Q: The target is a probable chorismate pyruvate-lyase from the Alteromonas/Salinimonas group.

Target sequence: MELIFPYAHGVQVQWHPAHEVTIDNPVLRHWLLDTGSLTERLQECCNTLTVNRLGQGDAPLYANEKRWLPDNPATRWQVREVLLCAETAPWVFARSVLPQSLVDGELANLGSQPLGKRLFNDERFVRSEFELCEVPAHAFCFHDTAPAQGTLWGRRSRFHLQHDYIIVAEVFLAGSPAYESR

Starting minibinder sequence: GDEKIEIYELEDGIFAKYTFIAKEGENYPKIGAFLFRDDDGEEFAVLQYYNKETNKVTLTLPNLSPKILKKFLEDPKKFFKEVKKVILEYLSQ

Folding the sequences together gives this model.
């Protein structure tokens, strides 16, 4: 057996336009549909928010990502996967699909900085409407306890700048503010 | 001692977990996620957590395909030890 690339496994998910999904919990609905900076929203809920980079590099894309991107074999893509952690707790898993040209240029010094904050603060990027999904909670167990049961919620959008496209997907992890009753 | 393997039957598959104490000289990140491919081209994920306070490492196989599950169940301990070896080789680069 061999290690292909150190990033989270590809969970087969079905994405649905947000308007086709009913979210009864208003707190969860707010977190899933807020078009603001997720990083800034999370920071308001904790003292220290950090980025734990799981991996970034040349990696296979999912079929549901390929359908969202131009079908140009000359275009090279990078996958970036991170956890947004409040003190010691992972709150959000984020997966981004980035064109290599953007990684070599405007995002060259991103490192462990939050991608979503960078994209939100740049008015040149036009964001698509959100799509939502449910994922098995056990597939996103980043702790040493027994596996969580049930599902977690994820969202994605596509950012567009001229001919560049970026997919950003986020899964709200167990224990994050998105699942609080308030 | 503190080494154990746990296997959970979930509604939609098998979740497996290997817990052990990190040896001197082994350096694990707090959280890791790794994509593996076996010799037959089947892909599977490994999630990794390291608790610095207890020095415990957890590796999880969050949802095994039928082909990977068959290989895993033949010898779960051997399977996890191979996974651990590959992760450590990667982390040492």
């Amino acid at each position: 057996m061999e290690l292909i690339f150190p990033y989270a496994h590809g969970v087969q998910v079905q994405w649905h336009p947000a308007h086709e999904v009913t979210i009864d919990n208003p707190v969860l609905r707010h977190w899933l549909l807020d078009t603001g900076s997720l990083t800034e929203r999370l920071q308001e809920c904790c003292n220290t928010l950090t980025v734990n980079r799981l991996g970034q590099g040349d990696a296979p894309l999912y079929a549901n990502e390929k359908r969202w991107l131009p079908d140009n074999p000359a275009t090279r893509w990078q996958v970036r996967e991170v956890l947004l952690c409040a003190e010691t707790a992972p709150w959000v898993f984020a997966r981004s699909v980035l064109p290599q040209s953007l990684v070599d240029g405007e995002l060259a010094n991103l490192g462990s900085q939050p991608l979503g904050k960078r994209l939100f603060n740049d008015e040149r990027f036009v964001r698509s409407e959100f799509e939502l999904c449910e994922v098995p909670a056990h597939a996103f167990c980043f702790h040493d306890t027994a596996p969580a049961q049930g599902t977690l919620w994820g969202r994605r959008s596509r950012f567009h700048l001229q001919h560049d496209y970026i997919i950003v997907a986020e899964v709200f992890l167990a224990g994050s503010p998105a699942y609080e009753s308030r | 001692g503190d080494e154990k393997i746990e296997i959970y039957e979930l509604e939609d598959g098998i979740f497996a977990k290997y817990t052990f104490i990190a040896k001197e000289g082994e350096n694990y990140p707090k959280i890791g996620a790794f994509l593996f491919r076996d010799d037959d081209g089947e892909e599977f994920a490994v999630l990794q957590y390291y608790n610095k306070e207890t020095n415990k490492v957890t590796l999880t196989l969050p949802n095994l395909s039928p082909k990977i599950l068959k290989k895993f169940l033949e010898d779960p301990k051997k399977f996890f030890k191979e996974v651990k070896k590959v992760i450590l080789e990667y982390l040492s680069q």

A: All structures and outcomes here are computed predictions, not measurements, and real binding may differ.

Q: What does F15L/T60V do to the starting binder?

A: It is predicted to be harmless, with no real gain, so the starting design remains the baseline. On the binder's second strand, Phe15 rests against target His138, Cys141 and Pro147, while the smaller leucine reaches only Pro147. Val60, on the fifth strand, brushes target Cys141 and His143, and binder Leu47 picks up target Phe140, perhaps offsetting the loss.

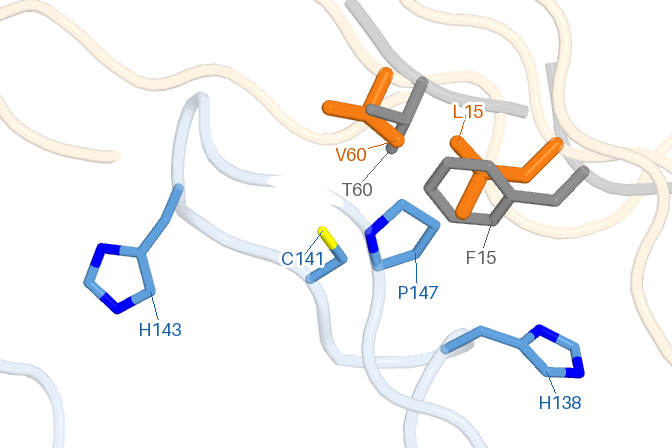
F15L/T60V is shown with old side chains in gray, new ones in orange, and target His138, Cys141, His143 and Pro147 in blue. Each close-up shows one of several predicted models, with close polar atoms joined by dashes; some don't hold up in repeat predictions, and the text doesn't count them.

Q: How about I31V/G32N, in the third strand?

A: The predicted effect is neutral, and neither mutation is kept. Valine, a carbon shorter than isoleucine, holds on to target Leu83 but loses Phe142. Asn32 adds only a glancing contact with target Leu54, where glycine has none.

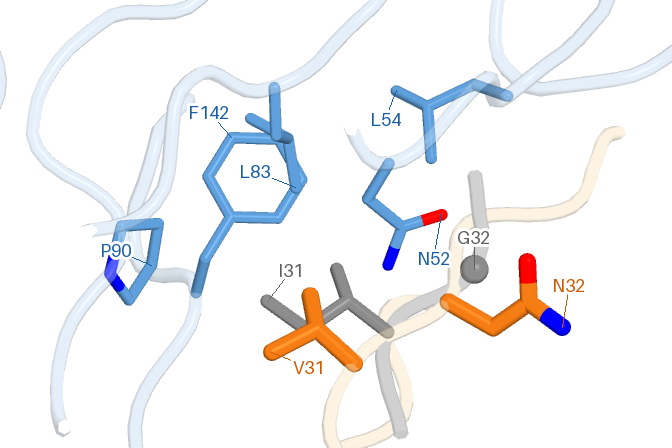
I31V/G32N appears with target Asn52, Leu54, Leu83, Pro90 and Phe142.

Q: What happens with L47F/P62K?

A: This trial comes out behind in the prediction. In the fourth strand, Phe47 keeps leucine's contact with target Phe142 but trades Cys141 for Tyr7. The binder's loop residue Pro62 meets target His138 and Ala139, whereas lysine hydrogen-bonds to the backbone of Cys141, His143 and Thr145. Binder Lys17 loses its own bond to Thr145, so the lysines may compete.

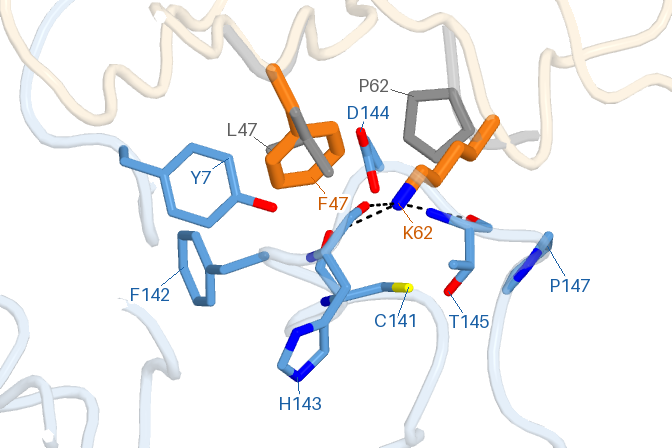
L47F/P62K is drawn near target Tyr7, Cys141, Phe142, His143 and Thr145, with the old binder laid onto the new pose.

Q: And A33E/L47I?

A: The pair is predicted to be harmful. Glu33 preserves the third strand's backbone pairing with target Tyr7, but exchanges Leu54 for Ala8 and His9 and brings its negative charge near target Glu81. Ile47 retains target Phe142 and loses Cys141. Charge repulsion and poorer nonpolar packing could both contribute.

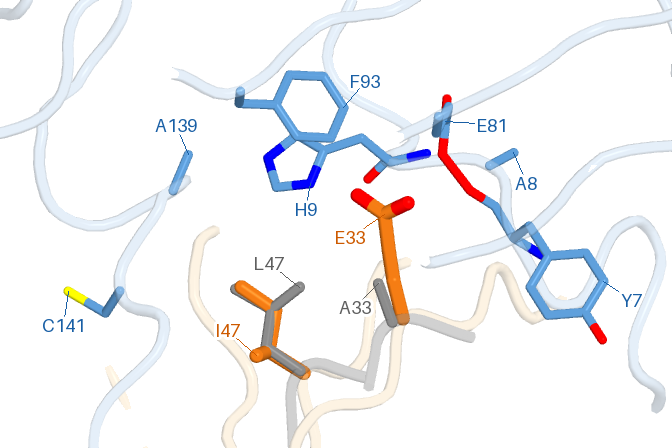
A33E/L47I is shown among target Tyr7, Ala8, His9, Glu81 and Cys141.

Q: What comes of A45R/E82K?

A: This design is predicted to bind far more tightly and becomes the baseline. Ala45, on the fourth strand, hardly reaches target His9. The long arginine lies against target Tyr7 and hydrogen-bonds to the backbone of Tyr7 and His9. In the second helix, Lys82 touches target Met1 as glutamate does. Arginine looks like the main contributor, since it suits a loop's exposed carbonyls, but it is not tested alone. The gain comes despite binder Asp12 and Phe15 letting go of target His138.

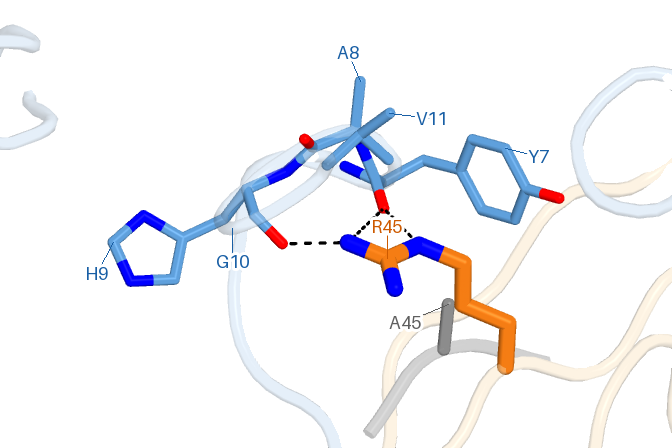
A45R is shown beside the target stretch from Tyr7 to Val11.

Q: How does E6N/F15S compare with that baseline?

A: It is predicted to be helpful, and both mutations carry forward. Position 6, in the first strand, has no lasting target contact either way. Ser15 only skims target Pro147, which phenylalanine leans on, while binder Lys17 gains packing against target Thr145. These contacts do not clearly explain the improvement.

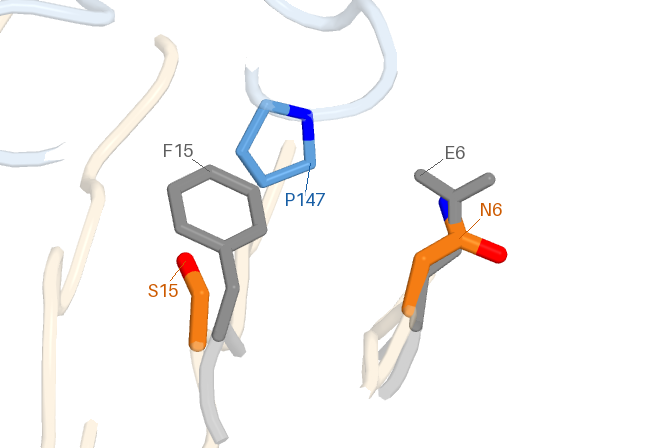
E6N/F15S appears with target Pro147.

Q: What about I21P/Y50L?

A: It is predicted to be tolerated, with no advantage, so the baseline stays. These positions, in the second and fourth strands, make no steady contact with the target before or after, which may be why the change matters so little.

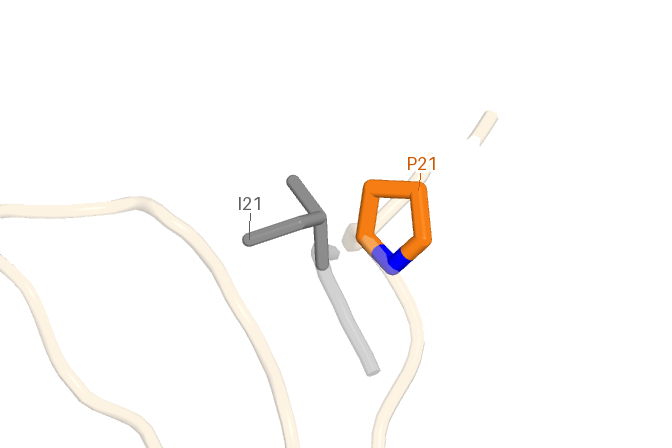
I21P is shown with no target residue near enough to draw.

Q: And if Y50L comes as part of D2K/Y50L?

A: That comes out about level in the prediction and is not kept. The charge reversal falls in a binder loop where neither aspartate nor lysine engages the target, and position 50 again stays out of the interface.

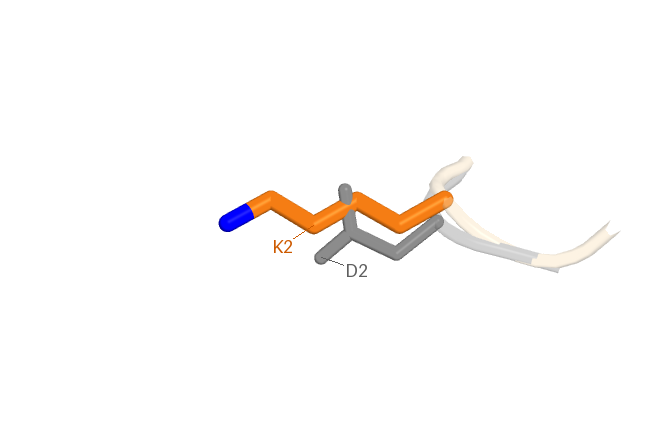
D2K is shown without target residues, as none lies close enough.

Q: What is the result of P62S/I87W?

A: The predicted effect is strongly negative. Binder Pro62 sits against Ala139 in a target helix, while serine only grazes His138 and Ala139. Position 87, in the binder's second helix, has no steady target contact as either residue. Losing proline's rigid ring may loosen the loop, or the bulky tryptophan may disturb the binder itself.

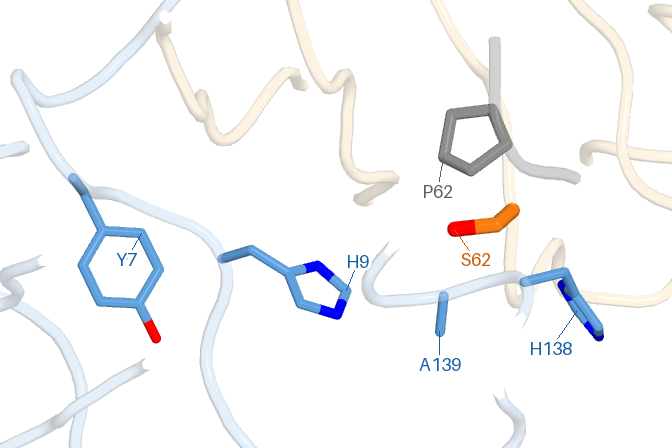
P62S is drawn with target Tyr7, His9, His138 and Ala139.

Q: How does A33G/L47I fare?

A: It is predicted to be very damaging. Gly33 makes a backbone hydrogen bond with target Tyr7 but lacks the methyl group that alanine sets against Tyr7 and Leu54. In this baseline, binder Leu47 spans target Tyr7, Phe140, Cys141 and Phe142, and isoleucine gives up Tyr7 and Phe140. The thinner packing plausibly outweighs the contacts gained by binder Lys17 and Pro62.

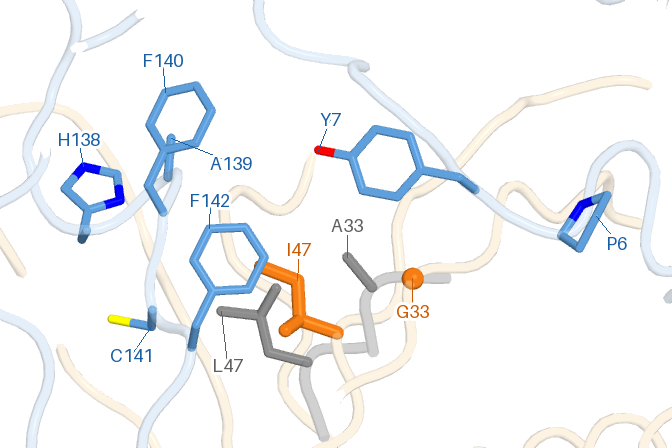
A33G/L47I appears with target Tyr7, Phe140, Cys141 and Phe142.

Q: What does S15E/Y49K do?

A: It comes out far behind in the prediction. In the baseline, Ser15 lightly touches target Pro147, and Tyr49, on the fourth strand, lies against target Phe142 and His143. The mutant cannot be placed reliably, so its contacts are unknown. Replacing an aromatic ring with a charge beside Phe142 may be costly, though Glu15 could share the blame.

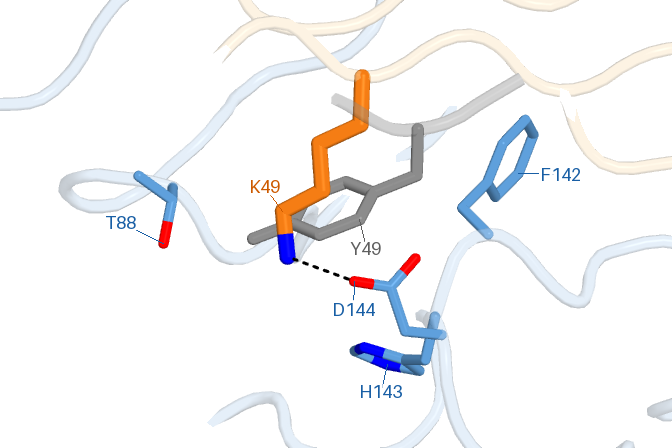
Y49K is shown with target Thr88, Phe142, His143 and Asp144.

Q: And K17R/D38G?

A: This design is predicted to bind much more weakly. Lys17, on the second strand, hydrogen-bonds to the target backbone at Cys141 and His143, but arginine holds no steady contact despite its matching charge. Gly38, in the third strand, loses aspartate's faint touch on target Met1. The binder also shifts, parting its Arg45 from target Tyr7 and its Ile31 from target Pro90. Arginine's broader tip or glycine's flexibility might be responsible.

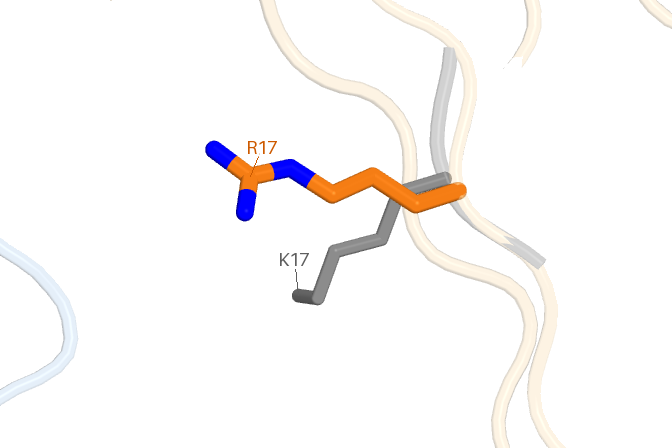
K17R is shown with the old binder laid onto the new pose and no target residue close enough to draw.

Q: Where does D39S/K82Y land?

A: It is predicted to be highly harmful. The binder's loop residue Asp39 hydrogen-bonds to the backbone of target Met1, and the shorter serine does not. Tyr82 still meets Met1, as lysine does, while binder Leu35 loses target His9. The missing hydrogen bond is a plausible cause, although the tyrosine cannot be ruled out.

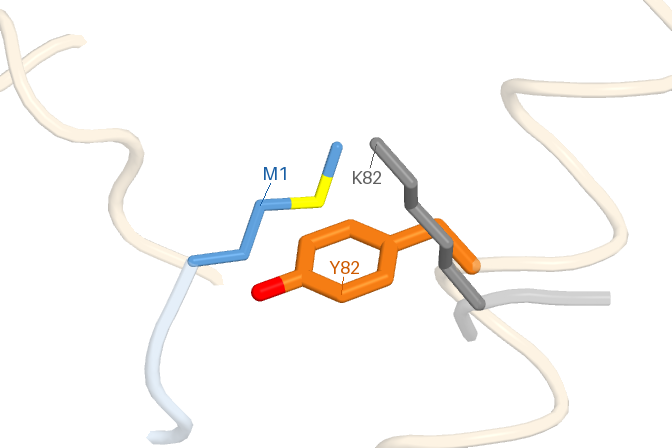
K82Y appears beside target Met1.

Q: What about N63D/F79Y?

A: The predicted effect is negative, and large. In the baseline, the loop residue Asn63 contacts target His138, and Phe79, in the second helix, contacts target Met1. No dependable arrangement emerges for the mutant. A new charge in the loop or a hydroxyl beside the nonpolar methionine could be unfavorable, but that is conjecture.

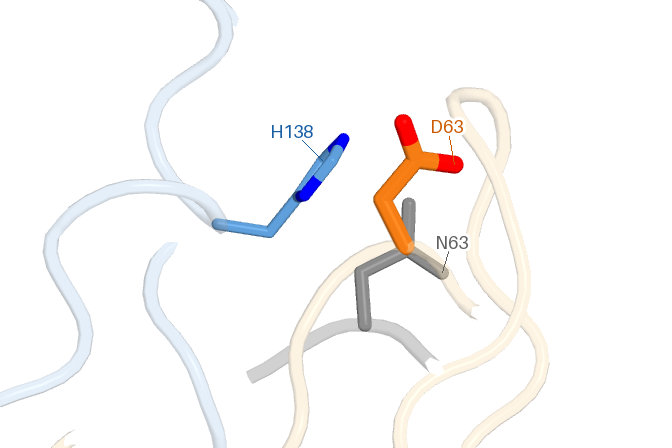
N63D appears beside target His138.

Q: How does L35I/R37Y turn out?

A: It is predicted to be severely damaging. Both residues lie where the binder's third strand pairs with a target strand. Leu35 shares backbone hydrogen bonding with target Ile4, and Arg37 does so with target Glu2, also forming a salt bridge to it. The mutant's placement is too uncertain to read. Tyrosine cannot supply that salt bridge, and isoleucine's branching may fit less well against Ile4.

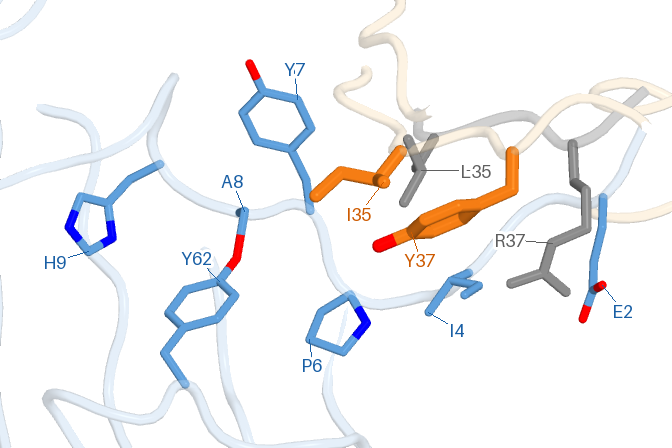
L35I/R37Y is drawn with target residues including Glu2, Ile4 and His9.

Q: What follows from D39I/L47M?

A: The design comes out behind in the prediction. Isoleucine's nonpolar side chain cannot make aspartate's hydrogen bond to target Met1. Met47 keeps leucine's partners and adds target Ala139, while binder Lys17 slips off target Thr145. As in the D39S trial, losing the bond to Met1 accompanies a setback, which suggests that it matters.

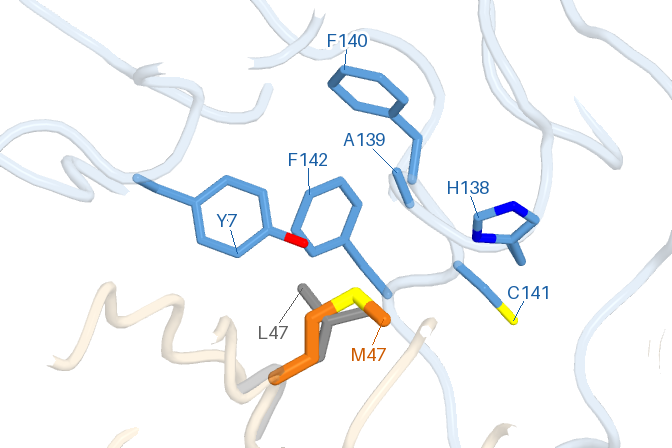
L47M is shown with target Tyr7 and the stretch from His138 to Phe142.

Q: And R37K/L47G?

A: This mutant is predicted to bind far more weakly. Lys37 keeps the backbone pairing with target Glu2 and the contact with Ile4, but the salt bridge disappears even though the charge remains. Gly47 abandons target Tyr7, Phe140 and Phe142 and scarcely reaches Cys141, which binder Thr60 now contacts. Either the lost salt bridge or the emptied nonpolar patch could explain the drop.

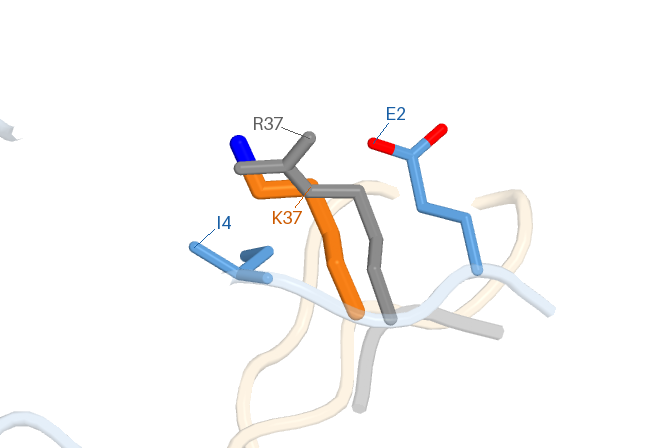
R37K is shown with target Glu2 and Ile4.

Q: What does R37H/Y90M do?

A: It is predicted to be very harmful. In the baseline, Arg37 engages target Glu2 and Ile4, and Tyr90, in the second helix, rests on target Leu3. The mutant has no trustworthy position on the target. Histidine is shorter than arginine and mostly uncharged, so it probably serves Glu2 poorly, but losing the tyrosine ring may also count.

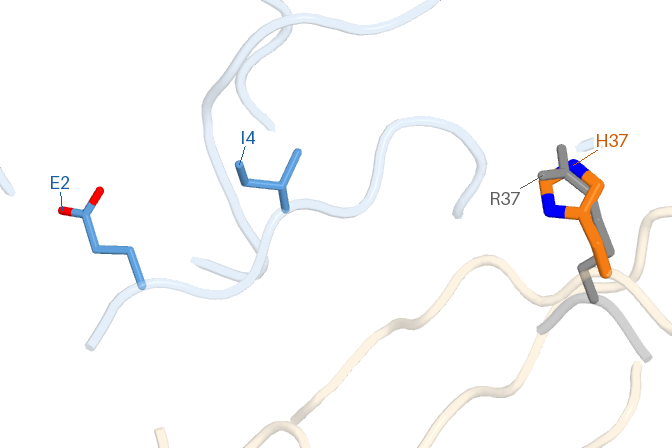
R37H is drawn next to target Glu2 and Ile4.

Q: Which design is best overall?

A: The one carrying E6N/F15S/A45R/E82K. It comes out far ahead of the start in the prediction, and its interface is modelled with confidence.

Final sequence: GDEKINIYELEDGISAKYTFIAKEGENYPKIGAFLFRDDDGEEFRVLQYYNKETNKVTLTLPNLSPKILKKFLEDPKKFFKKVKKVILEYLSQ

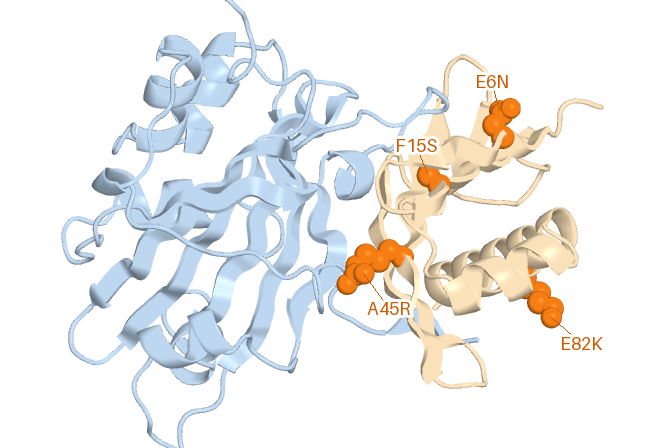
The whole final complex has the target in pale blue, the binder in pale orange, and the side chains of E6N/F15S/A45R/E82K as orange spheres.

Q: So what does this target want from a binder?

A: The predictions favor a binder strand that pairs with target Glu2 and Ile4 through Arg37 and Leu35, with arginine supplying the salt bridge. Nearby, binder Asp39 hydrogen-bonds to target Met1, while nonpolar binder surfaces, including Phe34, Phe36, Phe44, Phe79 and Tyr90, cover target Met1 and Leu3.

For the target's loops, they favor long hydrogen-bond donors that reach the backbone: binder Arg45 for Tyr7 and His9, and binder Lys17 for Cys141 and His143. Close packing comes from binder Ala33, Leu47 and Tyr49 around target Tyr7 and Phe142, and from binder Pro62 at target Ala139. Binder position 15 needs no aromatic ring.

They argue against an acid at binder position 33, near target Glu81, against glycine at 33 or 47, and against replacing Asp39 or Pro62. Even designs with charge-preserving swaps at Lys17 or Arg37 fall far behind. Because the mutations all come in pairs, each single-position preference remains an inference.